# Shaping a nanobody against a DUF302 protein

The target is a DUF302 domain-containing protein from Gammaproteobacteria, and the binder is a nanobody (VHH). All structures and binding effects described here come from computation, and none has been measured.

Target sequence: MYCVMTTEKTFEQACEALSITVTSIPFGVLHIHDLGATLRSKGFDFAEECRVFEVCGPGDASRVLAADMRLNMALPCRISVFTEQGQVKIGMIEPVYLLSCLTDDAAIQTVAAEVQAKLTRAIEQAAQ

Starting nanobody: EVQLVESGGGLVQAGGSLRLSCVASGIGASLDSAAWYRQPPGNERDWVATIVGSSTKYADSVKGRFTVSRDNAKNTLYLQMNSLEPEDTATYYCWDQREIIWGQGTLVTVSS

Predicted complex (target, then binder):
């Protein structure tokens, strides 16, 4: 359900590391949402750092959407870098878990497993 | 639309050097987050090197021999390849992480 790893890197170092590690699988970073900064800019007392990376492997996305177009509503994949209880963390909702909630299609489950393996490796490498 | 054009490929002797260029053009063109890949004949496309901001990372097979760099004023990504070996023979591709686009590739042939 969750894939979350703690890192000794600073928050900014973890964000940069994640951007680098996803290039090798190769996933694009479509958008980065700085939720922490956004909440503070709107006047909320939000002490933590939280940055959400929308990541996309277009070949994998194309395979999923060819099988079931409704799954677009669960894409792109999101990896977050955030602080919690004095620690910097990098994590995602597991693609296998997320898509298994939406479909029993074996072909989609195969793609989800491939994507999860790639993204888990990228997160592990970024956290090191 | 952003386009990537690689150049600088060719035939080179083992032990030689070659510098590849990738020029990005189009509205919003940037190579802030970009990578080099290579595809040996009859094989899969393999990751070579990445640059994000000022940080770089290299595949183990090219560490110490290849250097990726970027000239922001020219929207150009470079790959300096030194101490070339026949195993480096491949079509080299530039890849932009933001636009998720590939160049057409430039062929590098390293002869023994």

Numbering runs sequentially along each chain rather than following an antibody scheme. The nanobody sits across a target helix, the following loop and the strand beyond. From CDR2, Thr50, Val52, Ser55 and Lys57 face the helix between the target's Glu16 and Thr23. Framework residues Trp47 and Trp102 rest against the target's Ser24 and Pro26, respectively, while Tyr37 hydrogen-bonds to the backbone of Thr23 and Ser24. From CDR3, Trp95, Gln97 and Ile100 cover the loop and strand.

Each design changes the template, meaning the best design so far, and is compared with it. Changes always refer to nanobody residues.

## Design 1: W95M and I100L

Trp95 lies against the target's Thr23, Pro26, Phe27 and Gly28, and Ile100 against Gly28, Leu30 and Pro58. Predicted affinity decreases sharply, so the starting design remains the template.

No reliable binding pose emerges, leaving no new contacts to read. Flexible methionine may be a poor substitute for a broad, flat ring, but the leucine could also be responsible.

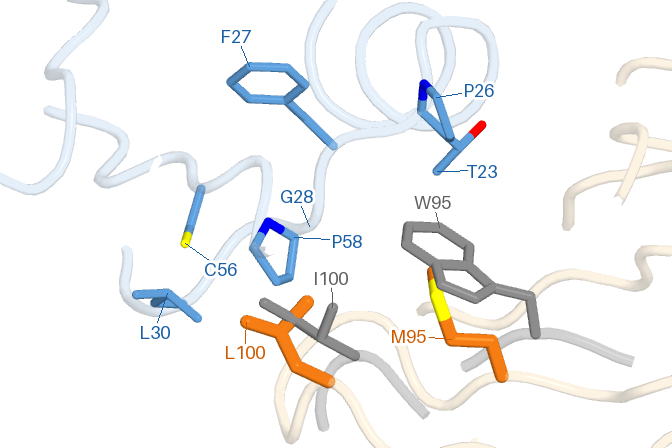
W95M and I100L near the target's Thr23, Pro26, Leu30 and Pro58, with old side chains gray, new ones orange and target residues blue. In every panel, a dashed line is a polar contact in that particular model; the discussion ignores those that don't recur across predictions.

## Design 2: K57G and R98T

Lys57 rests against the target's Ile20, while Arg98 only grazes Val29 and Leu30. Predicted affinity increases, and both changes enter the template.

Gly57 hardly reaches Ile20, Thr98 makes no lasting contact, and the nanobody's Gln97 loses its hydrogen bond to the target's Ser19 backbone. These contacts do not explain the gain. Removing long, charged side chains from beside nonpolar residues may help, though neither change is tested alone.

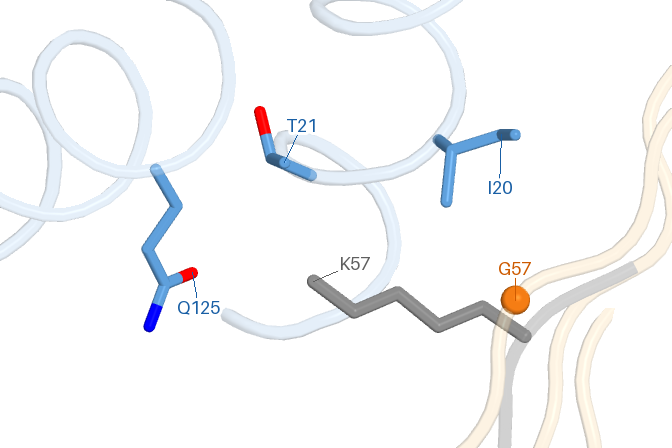
K57G beside the target's Ile20, Thr21 and Gln125.

## Design 3: S55K and Q97A

Ser55 hydrogen-bonds to the target's Glu16. Gln97 contacts Thr23, Gly28 and Val29 and hydrogen-bonds to the Phe27 backbone. The pair increases predicted affinity and is carried forward.

Lys55 lies along Glu16, bringing a positive charge to an acidic residue. Ala97 only brushes the glutamine's former neighbors, and the nanobody's Tyr37 loses a hydrogen bond to the target's Ile25 backbone. Charge attraction, relief of crowding at 97, or both could outweigh the lost bonds.

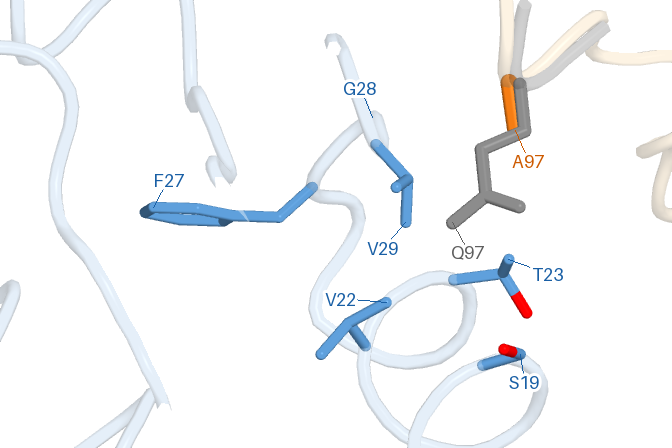
Q97A among the target's Thr23, Phe27, Gly28 and Val29.

## Design 4: G57M and A97L

Gly57 sits just within reach of the target's Ile20, and Ala97 lightly touches Thr23, Gly28 and Val29. There is a large decrease in predicted affinity, and the template stands.

The complex has no dependable pose. Both changes add hydrophobic bulk, so one possibility is that a lightly contacting position has less spare room than it seems.

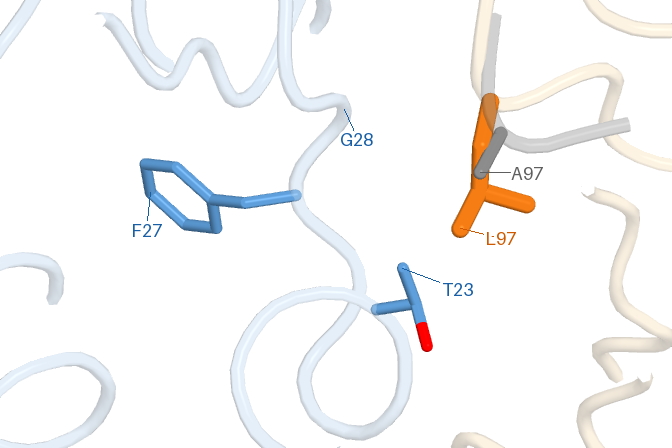
A97L near the target's Thr23, Phe27 and Gly28.

## Design 5: V52I and A97P

Val52 sits against Ser19 and Ile20 on the target helix, while Ala97 skims Thr23, Gly28 and Val29. Predicted affinity decreases, and neither change is kept.

Ile52 reaches the same partners as valine. Pro97 presses against Thr23, with a backbone hydrogen bond to Val29. The contacts offer no clear cause, although proline's ring may constrain CDR3 unfavorably.

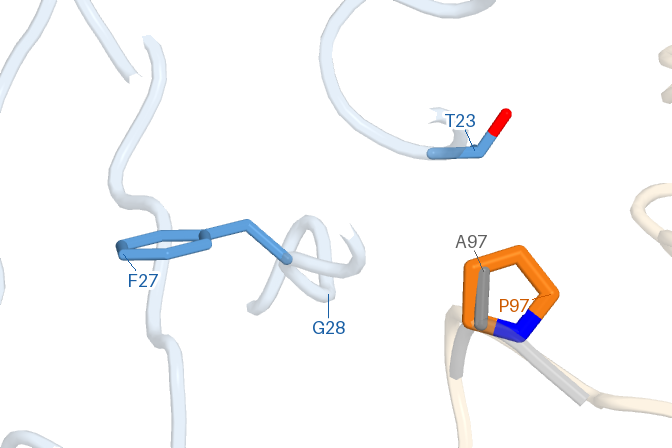
A97P beside the target's Thr23, Phe27 and Gly28.

## Design 6: A97K and I100Y

Ala97 has only glancing contact with the target's Thr23, Gly28 and Val29, whereas Ile100 nestles against Gly28, Leu30 and Pro58. With this pair, predicted affinity decreases steeply, leaving the template unchanged.

Again the pose is too uncertain to interpret. Lysine's charge and tyrosine's hydroxyl are both costly to bury without a partner, and either might unsettle this largely nonpolar region.

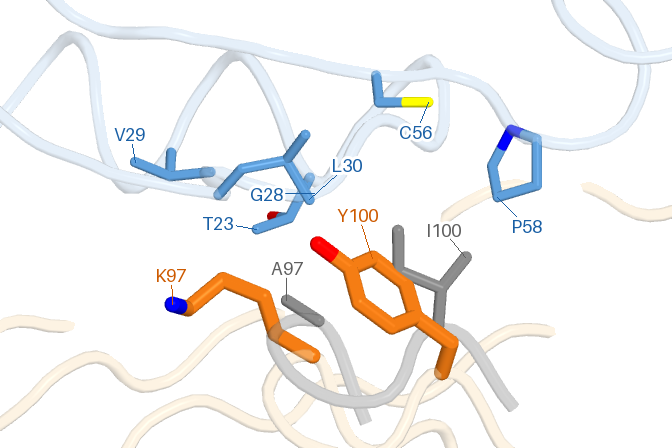
A97K and I100Y near the target's Thr23, Gly28, Leu30 and Pro58.

## Design 7: K55S and G57L

Lys55 runs alongside the target's Glu16, and Gly57 grazes Ile20. The result is a large decrease in predicted affinity, so both changes are dropped.

Ser55 regains its hydrogen bond to Glu16, both new residues contact Ile20, and the nanobody's Tyr37 bonds to the Ile25 backbone again. However, its Trp95 loses the target's Thr23 and Phe27. Leucine may shift how the nanobody sits, and losing the lysine's charge may also matter.

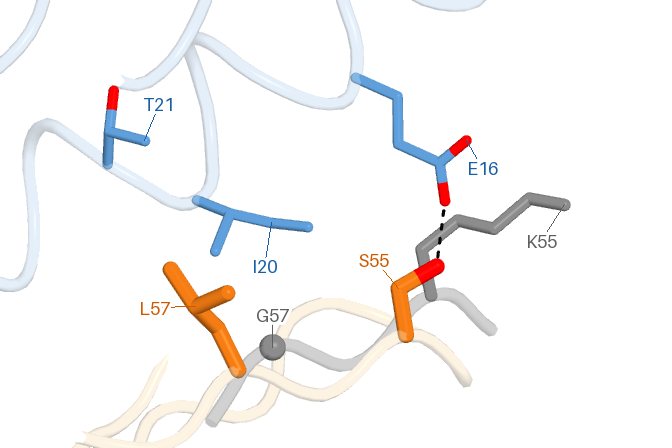
K55S and G57L by the target's Glu16, Ile20 and Thr21.

## Design 8: I100F

Ile100 occupies the target patch formed by Gly28, Leu30 and Pro58. Predicted affinity increases, and this design becomes the template.

Phe100 keeps those partners and also reaches Cys56, while the nanobody's Tyr37 recovers its hydrogen bond to the Ile25 backbone. Because this change comes alone, the gain can be assigned to it. Gly28 has no side chain, which probably leaves room for a flat ring to cover more nonpolar surface.

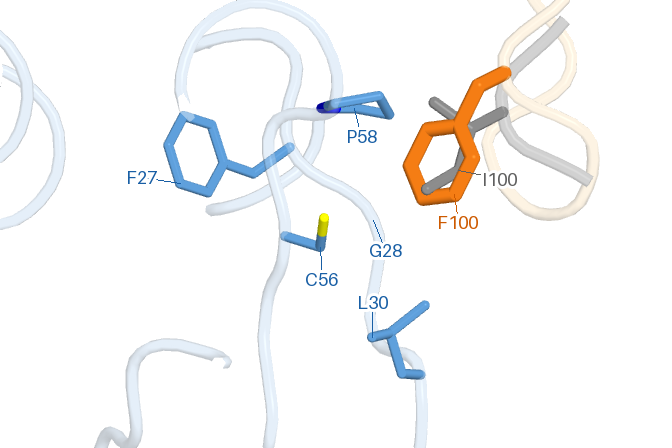
I100F among the target's Gly28, Leu30, Cys56 and Pro58.

## Design 9: W95F and F100Y

Trp95 spans the target's Thr23, Pro26 and Phe27, and Phe100 covers Gly28, Leu30, Cys56 and Pro58. Together the changes decrease predicted affinity, and the template is retained.

Phe95 keeps only Pro26. Tyr100 hydrogen-bonds to the Pro26 backbone but holds only Pro58 from the old patch. The new bond, and closer contact between the nanobody's Ala97 and Thr23, apparently cannot repay the lost packing.

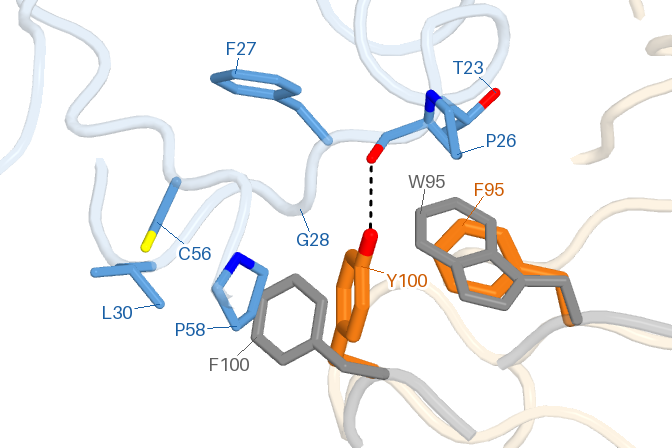
W95F and F100Y near the target's Thr23, Pro26, Leu30 and Pro58.

## Design 10: K55R and F100W

In the current template, Lys55 forms a salt bridge with the target's Glu16, and Phe100 lies over Gly28, Leu30, Cys56 and Pro58. Predicted affinity decreases, so neither change goes forward.

Arg55 preserves the salt bridge, but Trp100 retains only Pro58. That makes tryptophan the likelier cause, perhaps because its double ring cannot settle where phenylalanine does.

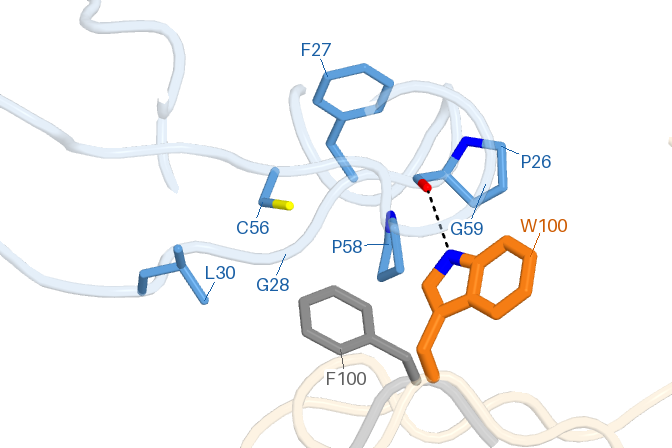
F100W beside the target's Gly28, Leu30, Cys56 and Pro58.

## Design 11: T50E and G57K

Thr50 touches the target's Ile20 and Thr23 and hydrogen-bonds to the latter, while Gly57 skims Ile20. A large decrease in predicted affinity follows, and the template stays.

Glu50 keeps both neighbors but hydrogen-bonds to the Ser24 backbone instead. Lys57 brushes Ile20, Thr21 and Gln125. The nanobody's Trp95 trades the target's Thr23 for Pro58, and its Lys55 and Ala97 settle against Ile20 and Thr23, respectively. This suggests a shifted fit, possibly with a cost for burying glutamate.

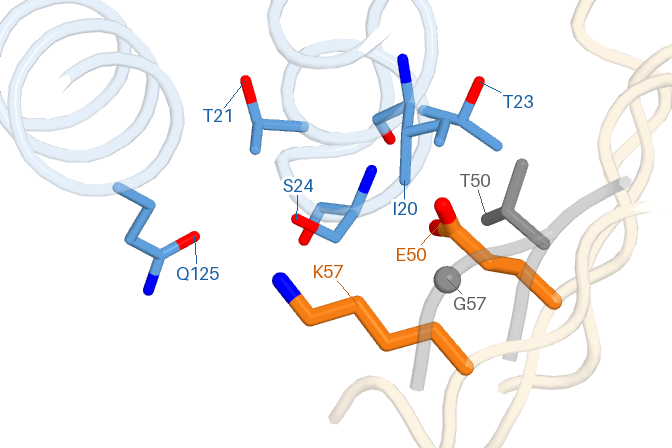
T50E and G57K near the target's Ile20, Thr23, Ser24 and Gln125.

## Design 12: A97I

Ala97 makes only faint contact with the target's Thr23 and Gly28. This single change greatly decreases predicted affinity and is discarded.

Ile97 presses against Thr23, and the nanobody's Trp47 gains Ile20. Meanwhile its Val52 loses the target's Ser19, and Phe100 loses Cys56. Losses at both ends of the interface suggest that the branched side chain acts as a wedge.

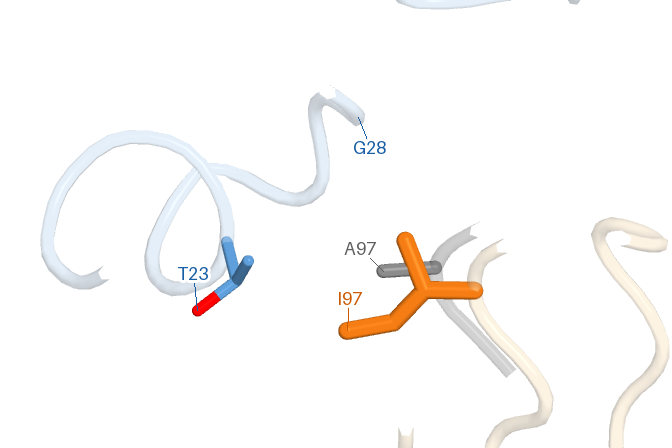
A97I beside the target's Thr23 and Gly28.

## Design 13: T50I and G57K

Thr50 supplies a hydrogen bond to the target's Thr23 and also contacts Ile20, which Gly57 just reaches. Predicted affinity decreases markedly, and the template holds.

Ile50 contacts Ile20, Thr23 and Ser24 but has no hydroxyl for the bond. Lys57 leans on Ile20. The nanobody's Trp95 gains a hydrogen bond to the Phe27 backbone yet loses Thr23. Since design 11 also contains Lys57, neither result isolates the value of Thr50.

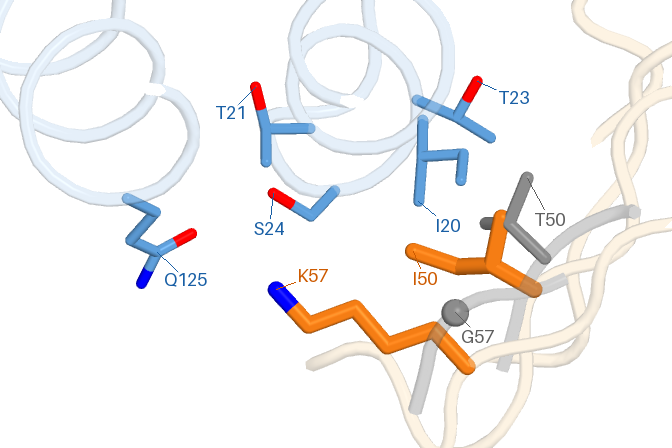
T50I and G57K near the target's Ile20, Thr21, Thr23 and Ser24.

## Design 14: V52T and G57P

Val52 covers the target's Ser19 and Ile20, with Gly57 at the edge of Ile20. Here predicted affinity decreases by a wide margin, so the pair is set aside.

Thr52 keeps only Ile20, which Pro57 and Lys55 now also contact. The nanobody's Thr50 loses Ile20, and Lys55 loses its salt bridge. Trp95 leaves the target's Thr23, gaining Pro58 and a bond to the Phe27 backbone. Replacing flexible glycine with rigid proline may reshape CDR2, though threonine's polarity could contribute.

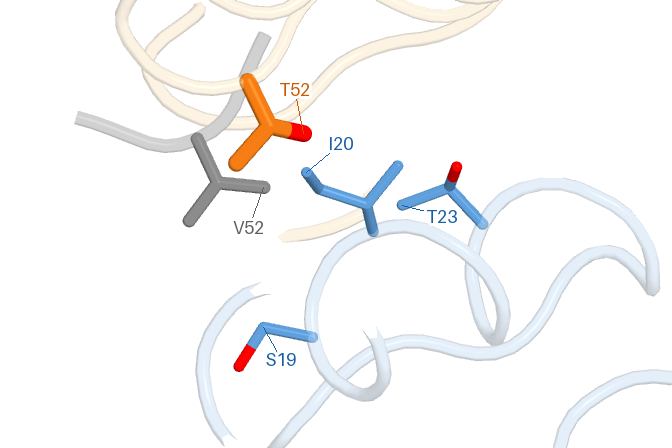
V52T beside the target's Ser19, Ile20 and Thr23.

## Design 15: V52H and F100V

Val52 meets the target's Ser19 and Ile20, while Phe100 spans Gly28, Leu30, Cys56 and Pro58. Predicted affinity shows a large decrease, and the template is unchanged.

His52 keeps only Ser19 and Val100 only Pro58, although the nanobody's Trp95 picks up Gly28. Histidine may be too bulky or polar beside Ile20, and valine too short to span its patch.

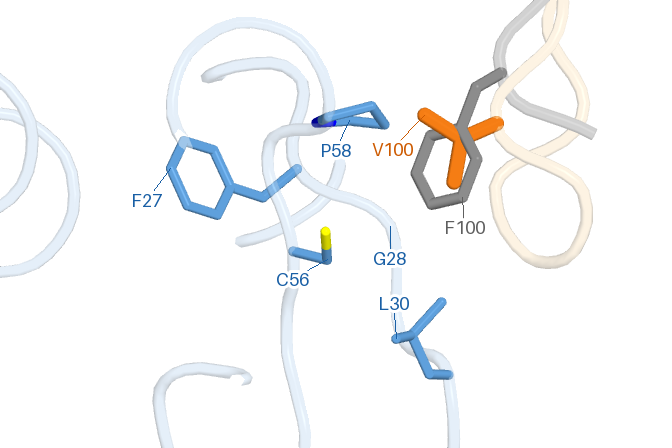
F100V near the target's Gly28, Leu30, Cys56 and Pro58.

## Design 16: A97G

Ala97 lightly touches the target's Thr23 and Gly28. Removing its methyl group decreases predicted affinity, so alanine stays.

Gly97 grazes only Gly28, and the nanobody's Tyr37 loses its bond to the Ile25 backbone. Alanine probably fills a small space while keeping CDR3 less flexible than glycine does.

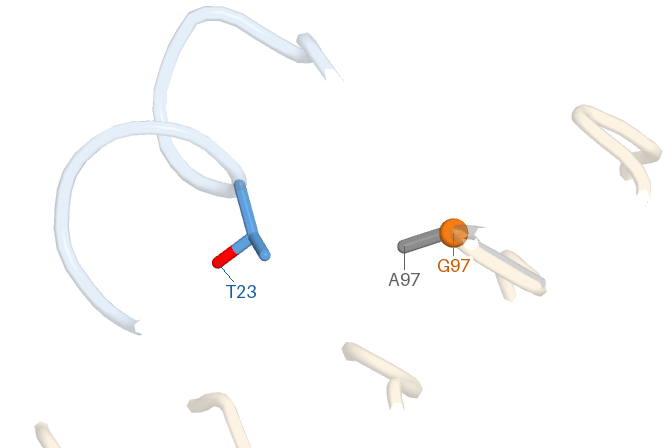
A97G beside the target's Thr23.

## What this target wants from a binder

Design 8 is the best overall, carrying S55K, K57G, Q97A, R98T and I100F. Its interface is modelled with confidence, and its predicted affinity is much higher than the starting design's.

Final nanobody: EVQLVESGGGLVQAGGSLRLSCVASGIGASLDSAAWYRQPPGNERDWVATIVGSKTGYADSVKGRFTVSRDNAKNTLYLQMNSLEPEDTATYYCWDATEFIWGQGTLVTVSS

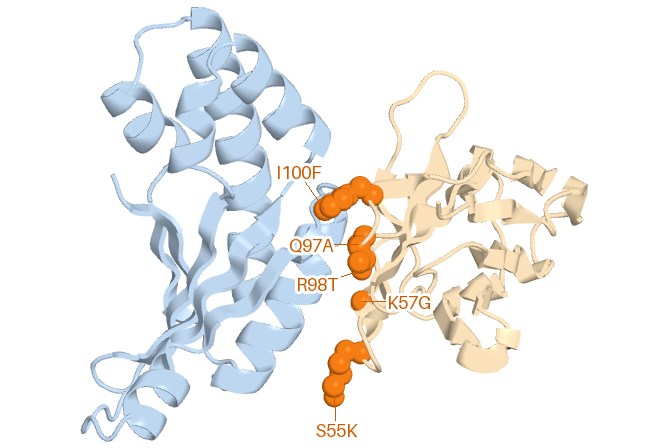
The final complex, with the target pale blue, the nanobody pale orange and side chains that differ from the start as orange spheres.

Along the target helix, the predictions favor Thr50 hydrogen-bonding to Thr23, compact Val52 against Ser19 and Ile20, and positively charged Lys55 opposite Glu16. Over the loop and strand, they favor broad Trp95 across Thr23, Pro26 and Phe27, and Phe100 against Gly28, Leu30, Cys56 and Pro58. The nanobody's Tyr37, Trp47 and Trp102 complete the interface around the target's Thr23 to Pro26, but are never varied.

The predictions also favor small residues at some positions: alanine at 97 and glycine at 57, with a short, uncharged threonine at 98. Only I100F, A97I and A97G are tested alone, so the other preferences are less certain. On this evidence, avoid bulk at 57 and 97, glycine at 97, and residues at 95 or 100 that cover less of their patches. An added contact tends not to improve predicted affinity when it costs the packing already in place.